# Replacements in a minibinder against a TfoX/Sxy family protein

The target was a bacterial TfoX/Sxy family protein.

Target sequence: MAYDETLVVRVRQTLSEMGGADEISMMGGLCFMRGGNMACGVSGERLMVRLGNEAAAKAAKAEDVALLQIGGGRIARAFVTVDPASIADPSSLAAWVSRGVNFADRLPPKNR

Starting binder sequence: MSLLERMRLLIRKARKIKNELERMLNNPSATDEEIRRALEENAEDIRKFRRAVNIARRDRGLLSEAERREAEMLKMFIMLVEDLFMDDQ

Computed backbone of the complex, before any changes:
């Protein structure tokens, strides 16, 4: 499997309390979409979060956070991955998910 | 051309776009700029395709369930590539 299904269930439950999300599997991960804009996802055991370029660069200074690497060694500079230890606590997971949801919700919808 | 024929044409174009993007994502030598250029060169067809999918969502008898599922998958794939590679200022 390309992603931790237990983490997916936790993220899905968290998102259900925020109005839900559409899901798509792509490039070995599971992505959660809000209005056609990616908010967050799961790749391996790590949470992916869309923060935007400035906030992602700032967050990635922490050792448990890195810019998202996608196929071919590419960097998605608006996205970070967060280590599983840092999201083991439900409130920590919810805080990270909320950041991604808030970013995506400020963007123009793509699915209308 | 009928509405159904136009929608099927747009789905076929979206499939070609998805396949092109997927090949680039699987090619370590393809650059971010090449992926962005492919999105930009197809922007009008992507826009028309997204409108067609929204119409098919509202008119459930227009496409078969299988066609509608494929169209939704293609739409989400392309939108996700846009999110990963287009600039988030």

All structures and binding effects here were computed, and experiments might show something different.

## 1. M24Q and D83A

Binder M24, in helix 1, made a backbone hydrogen bond to target R74. Binder D83, in helix 3, formed salt bridges with target R50 and K110 and hydrogen-bonded to the M38 backbone. The candidate with M24Q and D83A was predicted to bind worse, so the start remained the working design. It could not be placed reliably on the target. Losing the aspartate's polar contacts was a plausible cause, though the two replacements were not separated.

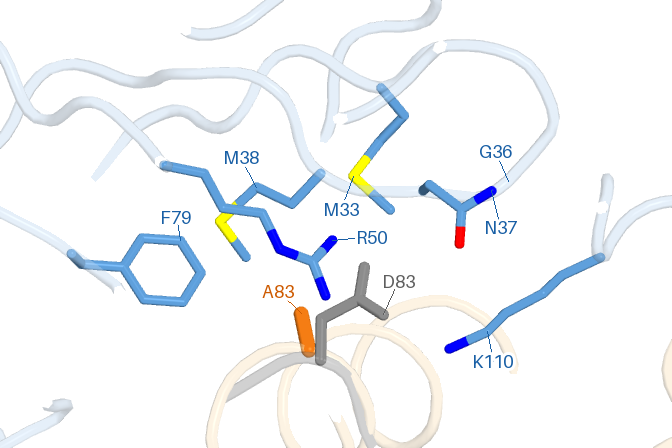
D83A, with the old side chain in gray, the new one in orange and target residues, including M38, R50 and K110, in blue. Dashes in these pictures mark polar contacts in a single prediction; a bond that most other predictions lack is treated as absent in the text.

## 2. N54D

N54D put a charge in helix 2, where the asparagine lay against target R112 and hydrogen-bonded to its backbone. The score was essentially unchanged, and the replacement was not kept. The aspartate found no lasting partner, suggesting that the R112 contact was dispensable or offset by gains elsewhere.

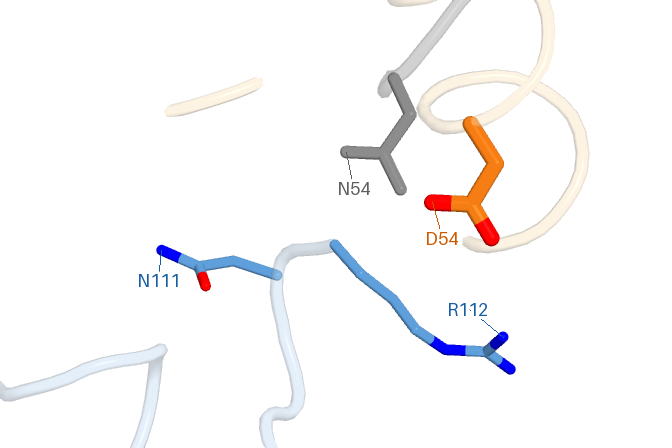
N54D beside target N111 and R112.

## 3. V81I and D88L

V81I enlarged a helix 3 residue that grazed target M26. D88L removed a tail aspartate that paired with target R50 and rested on A78 and F103. This candidate was predicted to bind about as well as the working design and was set aside. I81 only brushed target M27, and L88 target N53. The contacts did not explain why losing a salt bridge cost so little.

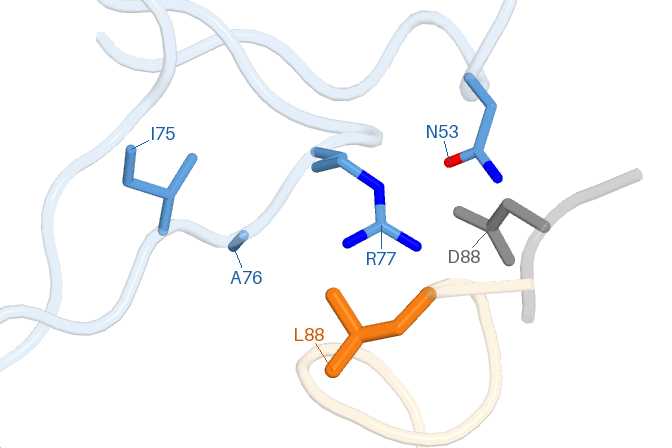
D88L near target N53, A76 and R77, with the old binder superimposed on the new pose.

## 4. K75Y

In helix 3, K75Y replaced a lysine that scarcely reached target N111. The candidate was superior by the score and became the working design. Y75 lay against target K110 and hydrogen-bonded to its backbone, while binder R50 gained a bond to the backbone of target P109. The ring probably helped secure the target's C-terminal loop, and removing a positive charge near K110 may also have helped.

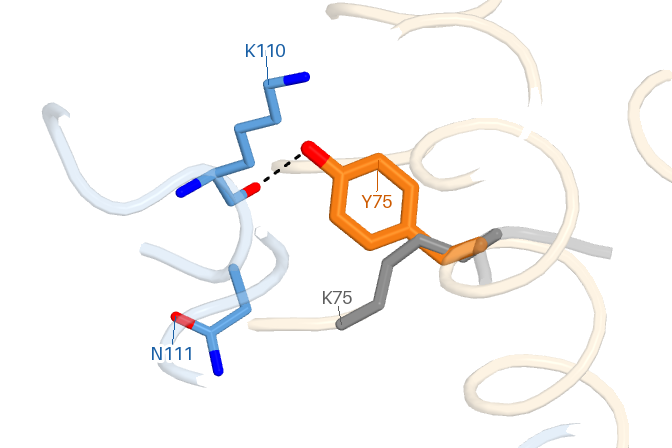
K75Y with target K110 and N111.

## 5. R50K

The binder's own R50, in helix 2, hydrogen-bonded to the target backbone at P109, K110 and R112. With R50K, the candidate was predicted to bind worse, and arginine stayed. The lysine merely skimmed target K110. Since the charge was preserved, the likely loss was the guanidinium group's ability to donate several hydrogen bonds at once.

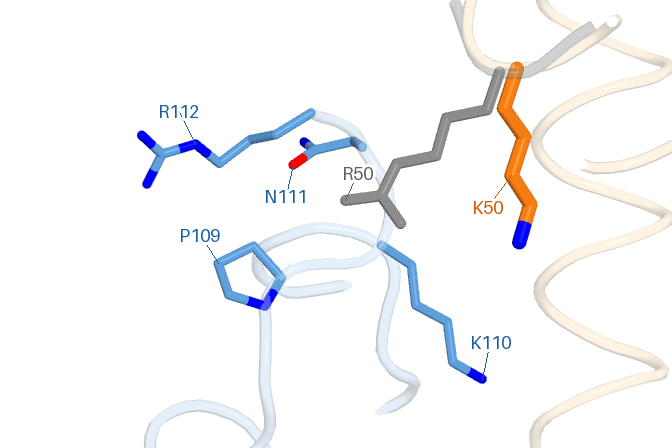
R50K alongside target P109, K110, N111 and R112.

## 6. P28V and L84M

P28V altered the loop after helix 1, where proline lightly touched target G72 and R74. L84M altered a helix 3 leucine seated on target M26 and F79. The pair was far inferior by the score and was dropped. V28 grazed target G72, M84 contacted target M27 and F79, and binder R50 lost its hold on target K110. Either a looser loop or a poorer hydrophobic fit could have been responsible.

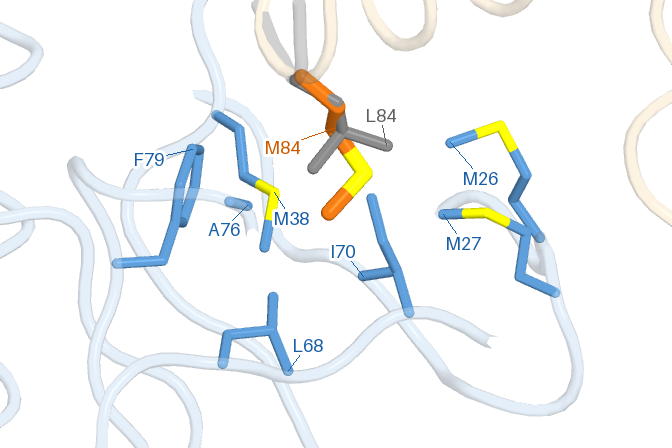
L84M among target M26, M27, I70 and F79.

## 7. P28E

P28E changed only that proline, at the fringe of target G72 and R74. Predicted binding stayed about level, and proline was retained. E28 settled against target G72, while binder D32 lost its salt bridge to target R74. Proline thus seemed inessential, which cast some suspicion on L84M in the previous candidate without clearing valine.

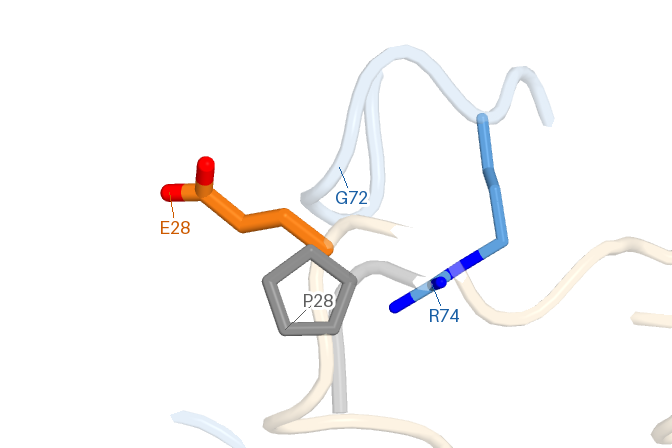
P28E next to target G72 and R74.

## 8. L80K

L80K changed a helix 3 leucine nestled among target M26, C31, M33 and M38. The candidate was predicted to bind worse and was discarded. Of those partners, the lysine kept only M26. This nonpolar, sulfur-rich patch probably offered nothing to compensate for burying a charge.

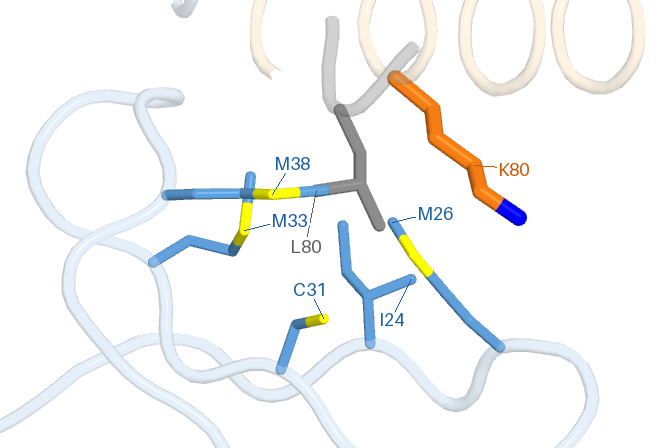
L80K facing target M26, C31, M33 and M38.

## 9. D83T and L84I

D83T and L84I came together in helix 3, where the aspartate engaged target M38, R50 and K110 and the leucine met target M26 and F79. By the score, the candidate was far inferior, and neither replacement was kept. The binder shifted, putting T83 on target F79 and I84 on target I70 and A76. Adjacent beta-branched side chains may have suited the helix poorly, besides sacrificing the salt bridges.

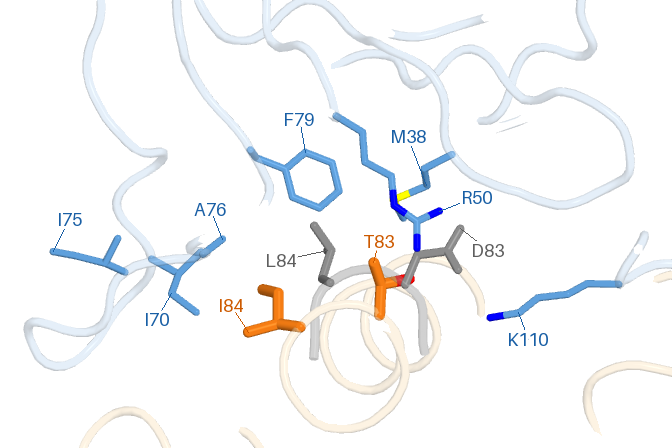
D83T and L84I with target M38, R50, I70, A76 and F79.

## 10. L84P and Q89R

L84P replaced the same leucine over target M26 and F79, and Q89R replaced the binder's last residue, which had no stable partner. This candidate was predicted to bind far worse and went no further. In a displaced pose, P84 met target A76, and R89 hardly reached target N53. Proline likely disturbed the helix and its packing, although the arginine's share was unknown.

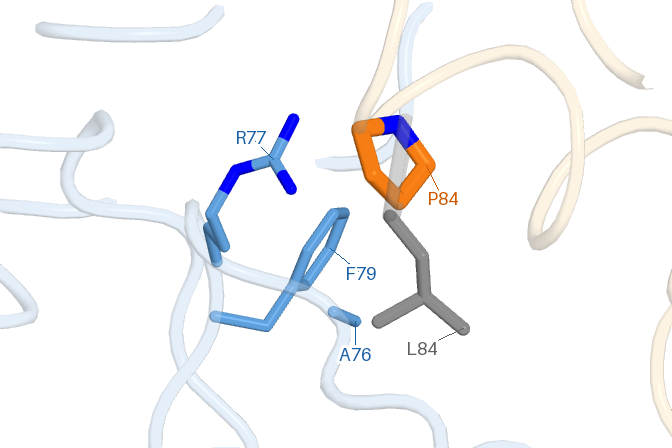
L84P near target A76, R77 and F79, with the old binder overlaid on the new pose.

## 11. D88H

In the tail, D88H replaced the aspartate that paired with target R50, bonded through its backbone to N53 and leaned on A78 and F103. The result was inferior by the score, so aspartate remained. H88 made only glancing contact with target R50 and N53, and helix 3 lost some packing. That wider loosening may have mattered more than the salt bridge, whose loss had been tolerated in the candidate containing D88L.

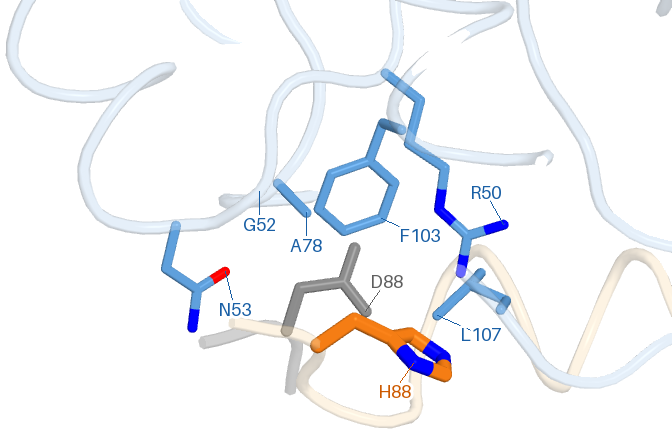
D88H among target R50, N53, A78 and F103.

## 12. M79G

M79G removed a helix 3 side chain that lay against target K110. The candidate was predicted to bind far better and took over as the working design. G79 made a backbone hydrogen bond to target K110, and binder N54 moved from target R112 to hydrogen-bond with N111. Glycine usually costs helix stability, but here the vacated space may have let the target's C-terminal loop settle more closely.

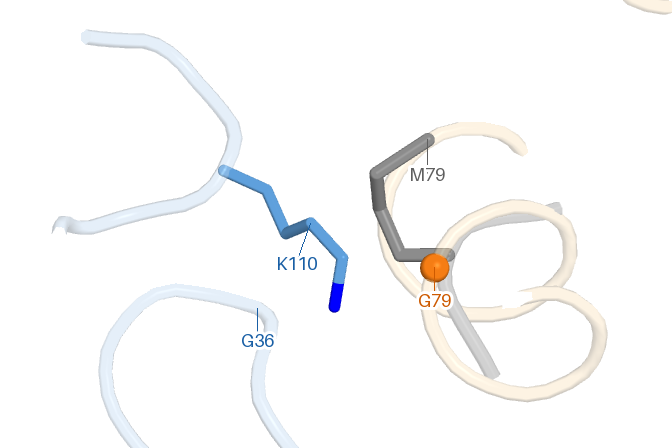
M79G beside target G36 and K110.

## 13. E82F

Binder E82, a turn further along helix 3, also rested against target K110. E82F proved far inferior by the score and was rejected. The phenylalanine still touched K110, but hydrogen bonds from binder G79 to target K110 and from binder N54 to the target N111 backbone disappeared. A bulky neutral ring probably suited this basic loop less than an acid did.

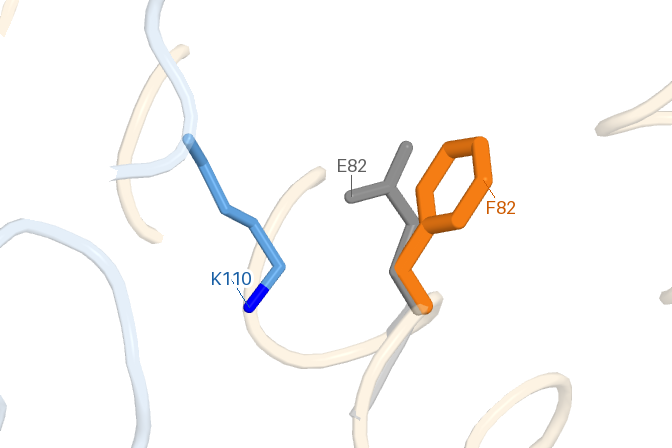
E82F with target K110.

## 14. D83S

D83S shortened the helix 3 residue that bridged to target R50 and K110 and bonded to the M38 backbone. The candidate was predicted to bind about equally well, and aspartate was kept. Serine preserved the backbone bond and hydrogen-bonded to target R50. Binder E82 and D87 took up salt bridges with target K110 and R50, respectively, apparently covering for the missing charge.

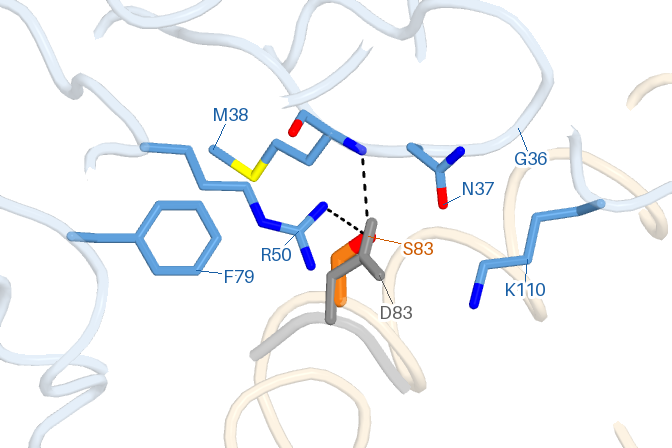
D83S amid target M38, R50 and K110.

## 15. I35E

In helix 2, I35E replaced an isoleucine in marginal contact with target R74. The candidate was predicted to bind far worse, leaving the working design unchanged. E35 formed a salt bridge with target R74, but binder D32 lost its own. The replacement seemingly just traded one ion pair for another, perhaps at the expense of the binder's internal packing.

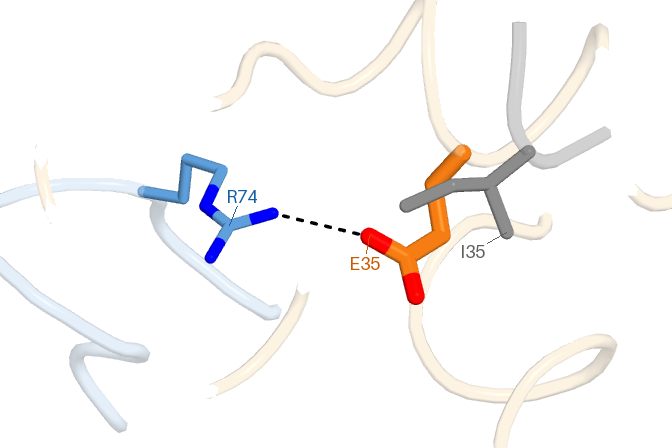
I35E next to target R74.

## 16. L84A

L84A trimmed the helix 3 leucine, which now sat on target I70 and F79. This candidate was far inferior by the score and was not carried forward. No dependable pose emerged, so its contacts could not be read. Alanine was presumably too small to cover that hydrophobic surface.

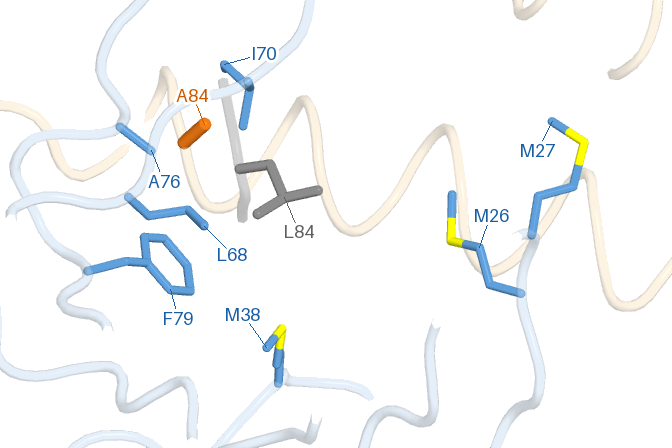
L84A with target M26, I70 and F79.

## 17. M73Y and M76L

M73Y and M76L replaced two helix 3 methionines, the first just reaching target I24 and the second lying on target D22 and I24. Together they gave a candidate that was predicted to bind better, and it became the working design. Y73 packed against target I24, while L76 kept both earlier partners and added target M33. Fuller coverage of the target's strands was the likely benefit, though neither replacement could be credited alone.

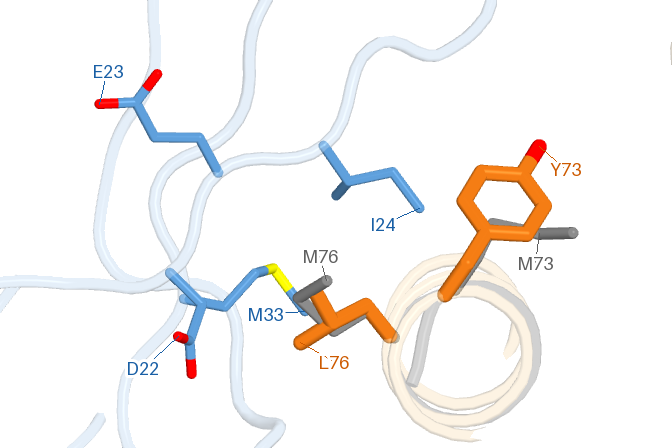
M73Y and M76L over target D22, E23, I24 and M33.

## 18. L76R and L84T

L76R and L84T placed polar side chains in helix 3, where L76 contacted target D22, I24 and M33 and L84 contacted target F79. The pair was inferior by the score, and both leucines stayed. R76 gained a hydrogen bond to the target E23 backbone but lost M33, and T84 only skimmed target M27, I70 and F79. The new bond probably could not repay the lost hydrophobic contact.

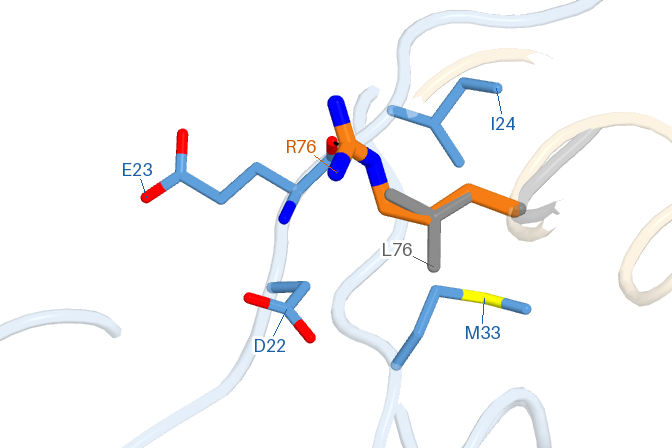
L76R near target D22, E23, I24 and M33.

## What the predictions favored

The best design overall carried M73Y, K75Y, M76L and M79G. It was predicted to bind far better than the start, with a confidently modelled interface.

Final binder sequence: MSLLERMRLLIRKARKIKNELERMLNNPSATDEEIRRALEENAEDIRKFRRAVNIARRDRGLLSEAERREAEYLYLFIGLVEDLFMDDQ

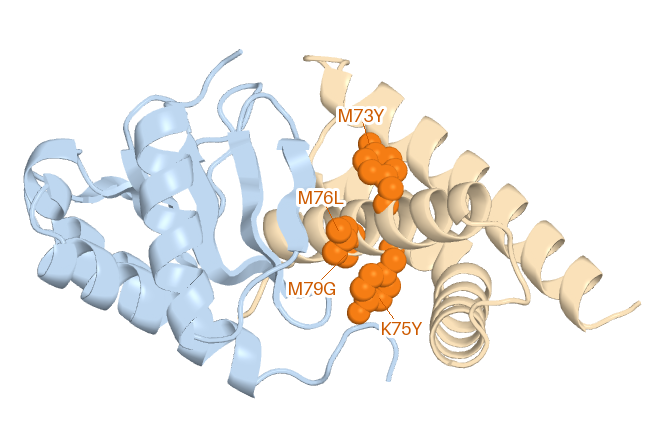
The final complex, with the target in pale blue, the binder in pale orange and side chains that differ from the start as orange spheres.

The predictions favored a hydrophobic face on helix 3 laid across the target's strands. Binder L80 covered target M26, C31, M33 and M38, binder L84 sat on target F79, and binder Y73, L76 and F77 gathered around target I24. Lysine at binder position 80 was disfavored, as was every candidate that changed L84, though only alanine was tried there alone.

Against target K110 and N111, the preferred binder residues were tyrosine at 75, glycine at 79, glutamate at 82 and arginine at 50. Binder position 83 suited a small polar group able to bond to the target M38 backbone, either aspartate or serine with acids nearby. At target R74, binder D32 already supplied a salt bridge, and a second acid at 35 was strongly disfavored. Overall, the predictions argued against burying charge in the methionine-rich patch, giving up leucine packing, or crowding target K110 from binder positions 79 and 82.